Student: The target is a DUF4031 domain-containing protein from Alphaproteobacteria.

Target sequence: MALYVDDPRHPLGRMKMCHMTADSLEELHAAADRLGLRRDWYQGPPASRFNHYDISLSRRRRAVEELDAQEVNTRTIVTIARRMALREALKTPRGRY

Starting minibinder: QSKEDFTEEEKYALEELYNYFKKAKLKKGKGSIYYIEGLKAKKKYKKKYPNVIKEFNEYYKKYLQ

Co-folded model of the target and the binder:
Amino acid sequence: MALYVDDPRHPLGRMKMCHMTADSLEELHAAADRLGLRRDWYQGPPASRFNHYDISLSRRRRAVEELDAQEVNTRTIVTIARRMALREALKTPRGRY
Amino acid sequence: QSKEDFTEEEKYALEELYNYFKKAKLKKGKGSIYYIEGLKAKKKYKKKYPNVIKEFNEYYKKYLQ
């Protein structure tokens, strides 16, 4: 239902990058598609510690203005992504899914 | 701001380079299909955006090697 972005703190040359996550993977991937990100760029467990995309300041602005993303701090991003993973794990395992 | 911002095309190029090489590092490094995609992106942008390649290579050496 909701999309979240944090402050652009990670320098990548003269650019700044931030994290984007959502309440579900389906919402996260849909937002990434609308922002022009490639699905191959998704980062998540086990390789990454939390479900996210890294996005530029300009994509962040679009997320906030066009997709109603909530601006939160990085700790909140990680908490939301971990809560999403826990929520999926707490569903019955045979729900698929 | 004395430093020039990248154009939107340059930002996308840097994002593409970052994301493929970051994904490669998370997987199997140089053995990853994402490493190959990163190299394709470098070849694609080397003549068009040498400033982006220069900045990405500095980032790569520091954080993604």
């Amino acid at each position: 239902m909701a999309l979240y972005v944090d402050d652009p703190r990670h320098p990548l040359g003269r650019m700044k990058m931030c994290h984007m996550t959502a309440d579900s993977l389906e919402e996260l991937h849909a937002a990434a598609d609308r922002l022009g990100l490639r699905r191959d760029w998704y980062q998540g467990p086990p390789a990454s510690r939390f479900n996210h995309y890294d996005i530029s300041l300009s994509r962040r602005r679009r997320a906030v203005e066009e997709l109603d993303a909530q601006e939160v701090n990085t700790r909140t991003i990680v908490t939301i992504a971990r809560r999403m993973a826990l929520r999926e794990a707490l569903k019955t395992p045979r729900g698929r899914y | 701001q004395s430093k020039e911002d990248f154009t939107e095309e340059e930002k996308y190029a840097l994002e593409e380079l970052y994301n493929y090489f970051k994904k490669a590092k998370l997987k199997k490094g140089k053995g990853s299909i994402y490493y190959i995609e990163g190299l394709k992106a470098k070849k694609k942008y080397k003549k068009k955006y040498p400033n982006v390649i220069k900045e990405f290579n500095e980032y790569y050496k520091k954080y993604l090697q």

Tutor: All the structures and binding outcomes here come from computed models of the complex, not from measurements.

Student: What does the binder mutation Y18->L do?

Tutor: Y18, in helix 1, rests against target L12, M17 and D54 and hydrogen-bonds to D54. The mutation is predicted to impair binding, so the start remains the running best. The mutant cannot be placed reliably, but leucine lacks both the ring and the hydroxyl that those contacts probably need.

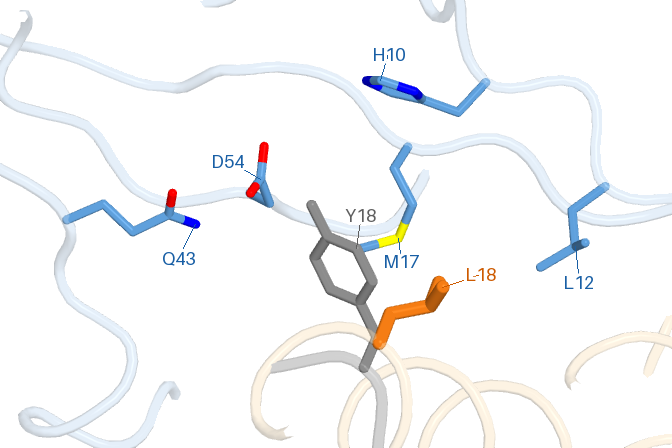
Y18->L near target L12, M17 and D54, with the old side chain gray, the new one orange and target residues blue. Only one of the repeated predictions is pictured each time, with dashes for its possible hydrogen bonds; only those that persist from model to model count as bonds in the text.

Student: What about L14->Q + E15->T, in the same helix?

Tutor: L14 touches target L12 and M15, while E15 touches M15, hydrogen-bonds to S56 and forms a salt bridge with R59. This mutant is less likely to bind, by the model. Q14 keeps only target M15, T15 shifts to target M17 and W41, and binder Y18 loses its hydrogen bond. Lost nonpolar contact or lost charge pairing could each contribute.

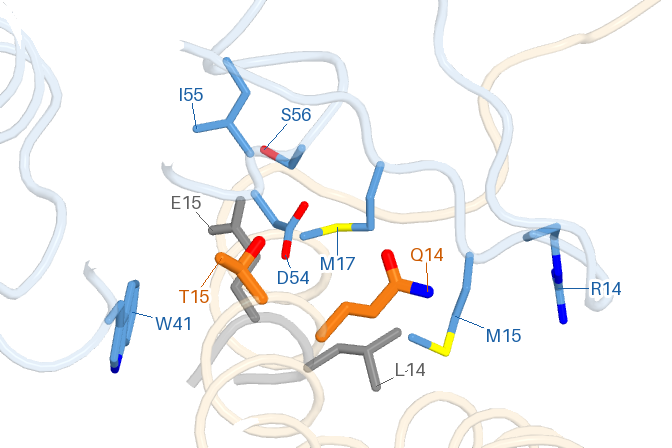
L14->Q + E15->T with target M15, M17, W41 and S56.

Student: And N19->Y?

Tutor: N19, in helix 1, lies against target W41. Tyrosine is predicted to impair binding severely. There is no dependable structure to inspect, though a large ring may simply not fit here.

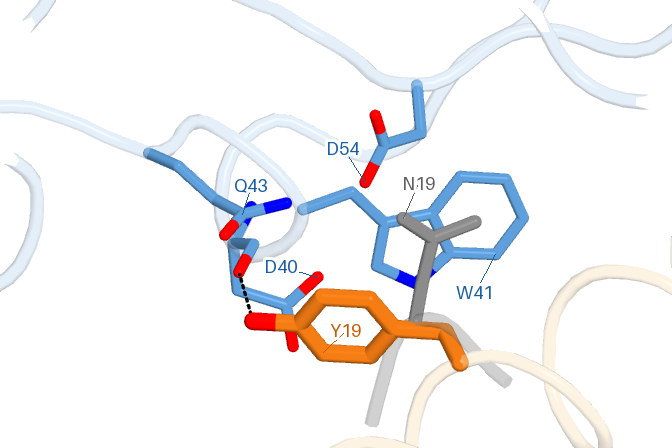
N19->Y with target D40, W41, Q43 and D54.

Student: How does E55->D fare?

Tutor: E55, in helix 3, touches target G13 and R14, making a salt bridge with R14 and a hydrogen bond to its backbone. Predicted binding is about unchanged, and the mutation is not kept. The shorter aspartate retains only the salt bridge, which suggests the other contacts are dispensable.

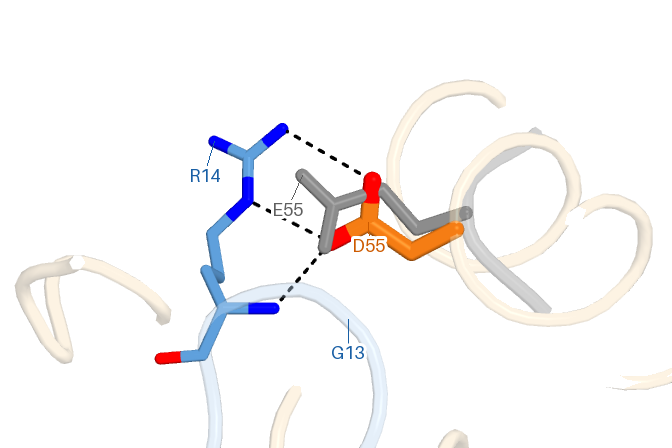
E55->D beside target G13 and R14.

Student: What happens with E8->H + E55->K?

Tutor: E8, in helix 1, only grazes target S58, and E55 pairs with target R14. By the model, the mutant is less likely to bind. H8 gains a hydrogen bond to S58, but K55 puts a positive charge beside R14, and binder F6 loses contact with that arginine. Repulsion is a plausible cause, although the two mutations are not separated.

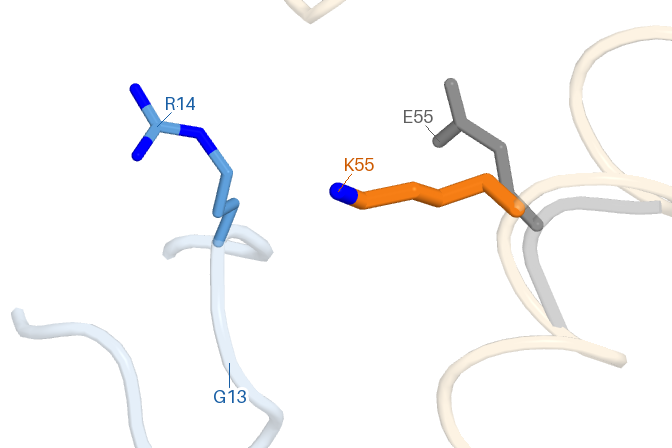
E55->K beside target G13 and R14.

Student: What about Y34->R, in helix 2?

Tutor: Y34 leans on target D40. The mutation is predicted to impair binding. One might expect arginine to pair with that aspartate, but R34 makes no lasting contact with the target, and binder L26 loses target Q43. Opposite charges presumably help only when the geometry lets them meet.

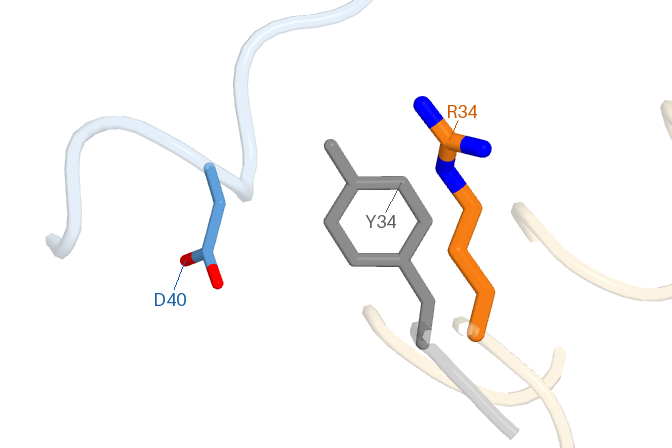
Y34->R near target D40.

Student: And Y12->F + N19->H?

Tutor: Both helix 1 residues touch target W41, and Y12 also reaches target R59. The pair leaves the design less likely to bind, by the model. Its placement is too uncertain for contacts to explain why. A ring at position 19 may again fit poorly, but the missing Y12 hydroxyl could also matter.

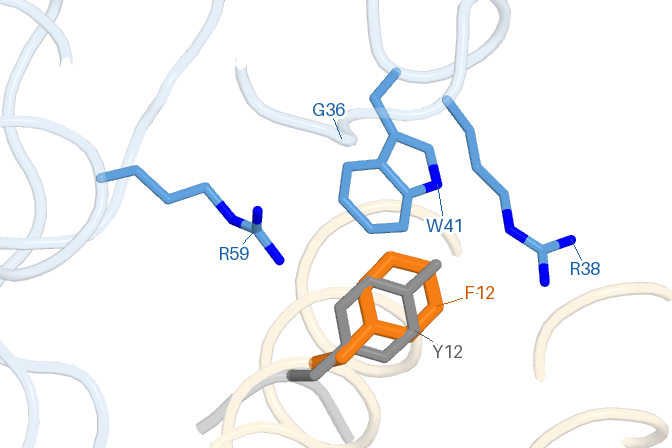
Y12->F with target R38, W41 and R59.

Student: What does F6->Y do?

Tutor: F6, in the binder's N-terminal loop, sits against target R14. Tyrosine is predicted to improve binding, and this mutant becomes the running best. Y6 still touches R14, hydrogen-bonds to its backbone and also meets target M15. Binder D5 gains a salt bridge to R14, though E55 loses its hydrogen bond there. The hydroxyl likely anchors the loop while preserving the ring's contact.

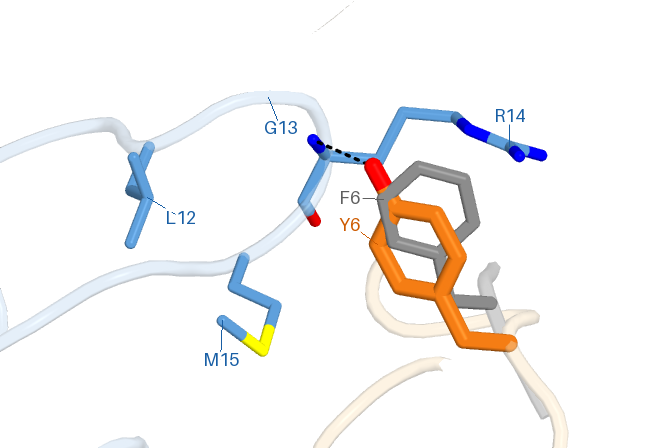
F6->Y with target L12, G13, R14 and M15.

Student: With Y6 in place, what about L26->E?

Tutor: L26, in helix 1, contacts target Q43. This mutant is less likely to bind, by the model. E26 only skims target Q43, A47 and S48, so it probably trades a useful nonpolar contact for a charge with no partner.

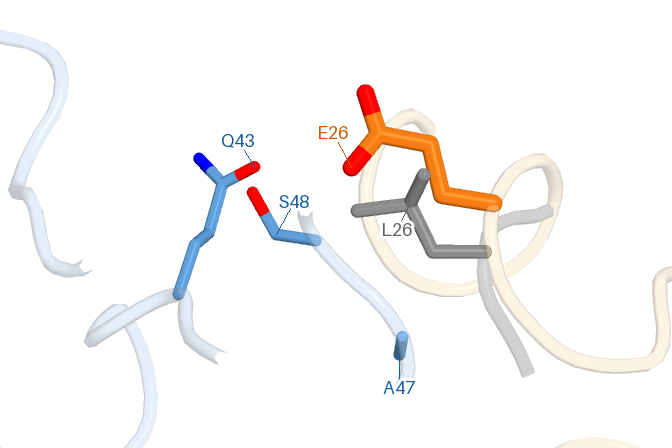
L26->E near target Q43, A47 and S48.

Student: How about E4->N + L26->I?

Tutor: In the running best, loop residue E4 touches target M15 and L57 and hydrogen-bonds to the L57 backbone, while L26 meets target Q43. Together the mutations are predicted to impair binding. N4 instead bonds through its backbone to target R14, I26 touches target A47, and binder D5 loses its salt bridge. A looser loop could be responsible, but so could the branching of isoleucine close to the helix backbone.

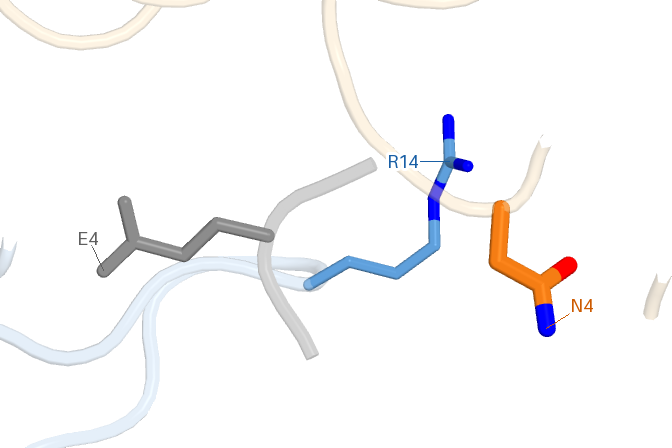
E4->N near target R14, with the old binder laid onto the new pose.

Student: What comes of E37->K + E55->D?

Tutor: E37, in helix 2, has no consistent target contact, and E55 has its salt bridge with target R14. By the model, this mutant is more likely to bind, so both mutations join the running best. K37 forms a salt bridge with target D40, D55 keeps the one with R14, and binder Y63 gains contact with target H10. Since E55->D alone makes little difference in the starting design, K37 is the likelier contributor, though it is not tested alone.

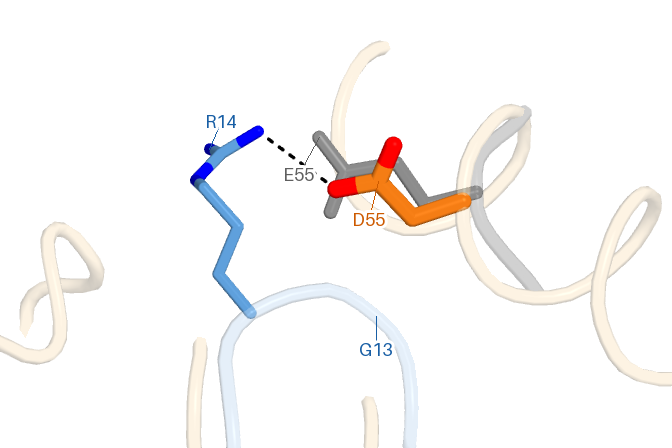
E55->D with target G13 and R14.

Student: And N19->L?

Tutor: N19 still lies against target W41. With leucine, the design is far less likely to bind, by the model. L19 touches W41 and target D54, while binder Y63 loses target H10. These contacts hardly explain so large a drop. Taken with the tyrosine and histidine mutants, it suggests that this spot suits a small polar side chain.

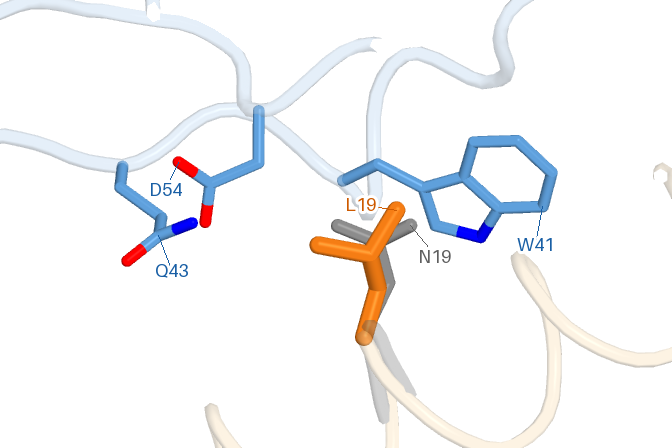
N19->L with target W41, Q43 and D54.

Student: What about N51->E + E58->K, in helix 3?

Tutor: N51 just brushes target R14, and E58 has no regular partner on the target. The mutant is about as likely to bind as the running best, by the model, and is not carried forward. Neither new residue gains a contact, so both positions seem peripheral.

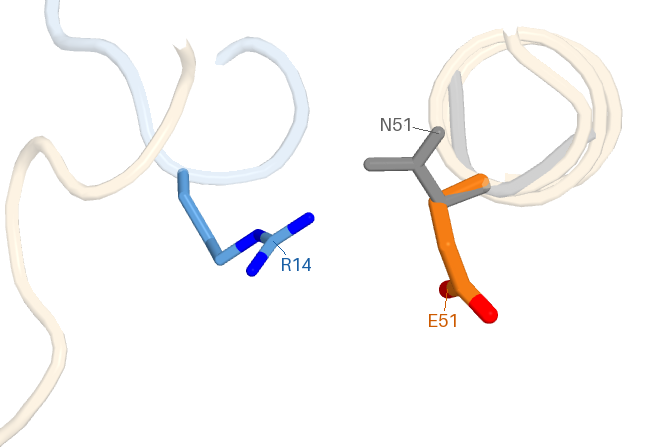
N51->E near target R14.

Student: How does Y6->H fare?

Tutor: Y6 contacts target R14 and M15 and hydrogen-bonds to the R14 backbone. Histidine is predicted to impair binding greatly. H6 scarcely reaches either residue, and binder D5 loses its salt bridge with R14. The smaller ring probably matches neither the packing of phenylalanine nor the reach of tyrosine's hydroxyl.

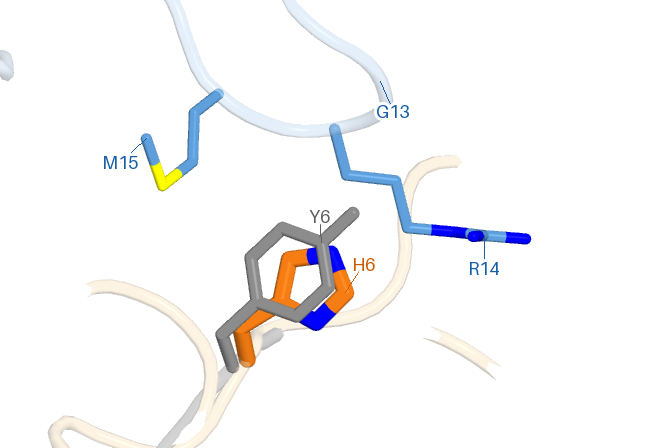
Y6->H with target G13, R14 and M15.

Student: What does K3->E do?

Tutor: K3, in the N-terminal loop, makes no sustained contact with the target. The charge reversal is predicted to improve binding and enters the running best. E3 nestles against target M15, L57 and S58, hydrogen-bonding to the L57 and S58 backbones and the S58 side chain, while its own backbone bonds to that of target R14. Glutamate suits the exposed backbone amides at the start of a helix, which may explain the gain. That apparently outweighs losing the bond from binder E15 to target S56 and the salt bridge of binder D55.

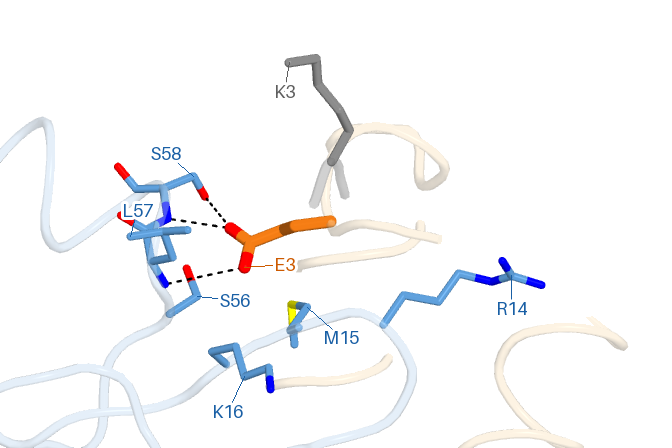
K3->E with target R14, M15, L57 and S58, with the old binder laid onto the new pose.

Student: And Y18->E?

Tutor: Y18 covers target L12, M17 and D54 and hydrogen-bonds to D54. This mutant is far less likely to bind, by the model. E18 keeps only the L12 contact and brings a negative charge close to D54. Like leucine, it lacks the ring and hydroxyl, and repulsion probably adds to the cost.

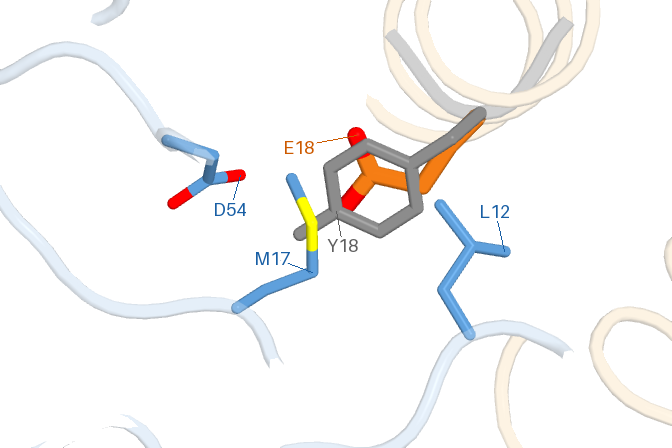
Y18->E with target L12, M17 and D54.

Student: What happens with Q1->M?

Tutor: Q1, at the binder's N-terminus, touches target R14. Predicted binding stays much the same, so Q1 is retained. M1 makes the same contact, which suggests that it does not depend on glutamine's amide.

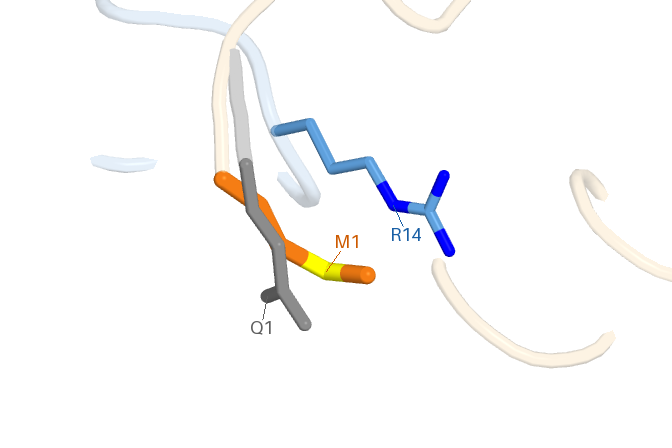
Q1->M beside target R14.

Student: What about E3->V?

Tutor: E3 hydrogen-bonds with target R14, L57 and S58 and touches M15. Valine is predicted to impair binding. V3 has only a glancing contact with R14, although binder D55 regains its salt bridge. Like lysine, valine cannot accept side-chain hydrogen bonds, which supports a role for the carboxylate in holding the loop against the target.

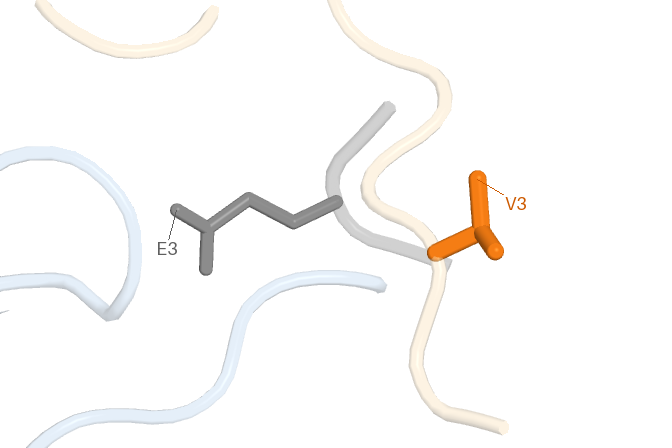
E3->V, with the old binder laid onto the new pose and no target residue close enough to be drawn.

Student: Which design is best overall?

Tutor: It is the start with K3->E + F6->Y + E37->K + E55->D. By the model, it is far more likely to bind than the start, and its interface is predicted with confidence.

Final sequence: QSEEDYTEEEKYALEELYNYFKKAKLKKGKGSIYYIKGLKAKKKYKKKYPNVIKDFNEYYKKYLQ

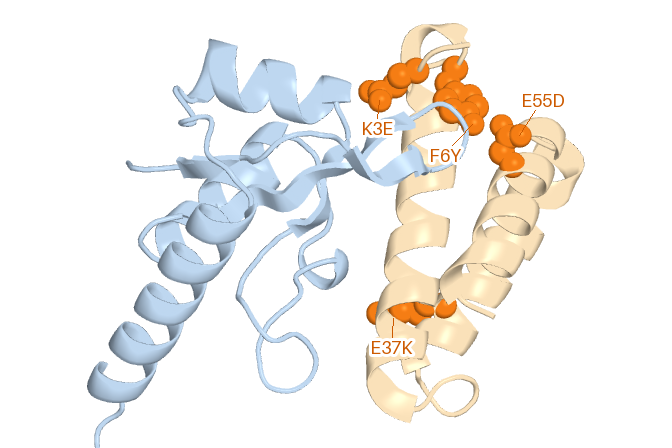
The whole final complex, with the target pale blue, the binder pale orange and the side chains that differ from the start as orange spheres.

Student: So what does this target want from a binder?

Tutor: The predictions favor a helix 1 that runs across target L12, M15, M17 and W41. Binder position 18 does best as tyrosine, packing there and bonding to target D54, and position 19 as a small polar asparagine against W41. Nonpolar L14 and acidic E15, which pairs with target R59, look worth keeping, though they are only changed together. Leucine is preferred to glutamate at 26. Binder Y20 and K23 hydrogen-bond around target D40, and Y59 to target H10, but no mutant tests them.

In the binder's N-terminal loop, the predictions favor glutamate at 3, bonding to target L57 and S58, and tyrosine at 6, bonding to the backbone of target R14. In helix 2, they favor keeping Y34 and probably having lysine at 37 to pair with target D40. Binder positions 1, 51 and 58 tolerate the changes tried, and 55 accepts either acid.

They disfavor bulky or nonpolar residues at 19, losing the tyrosine at 6 or 18, and losing the carboxylate at 3. Placing like charges together also looks best avoided, whether an acid beside target D54 or, less certainly, a lysine beside target R14.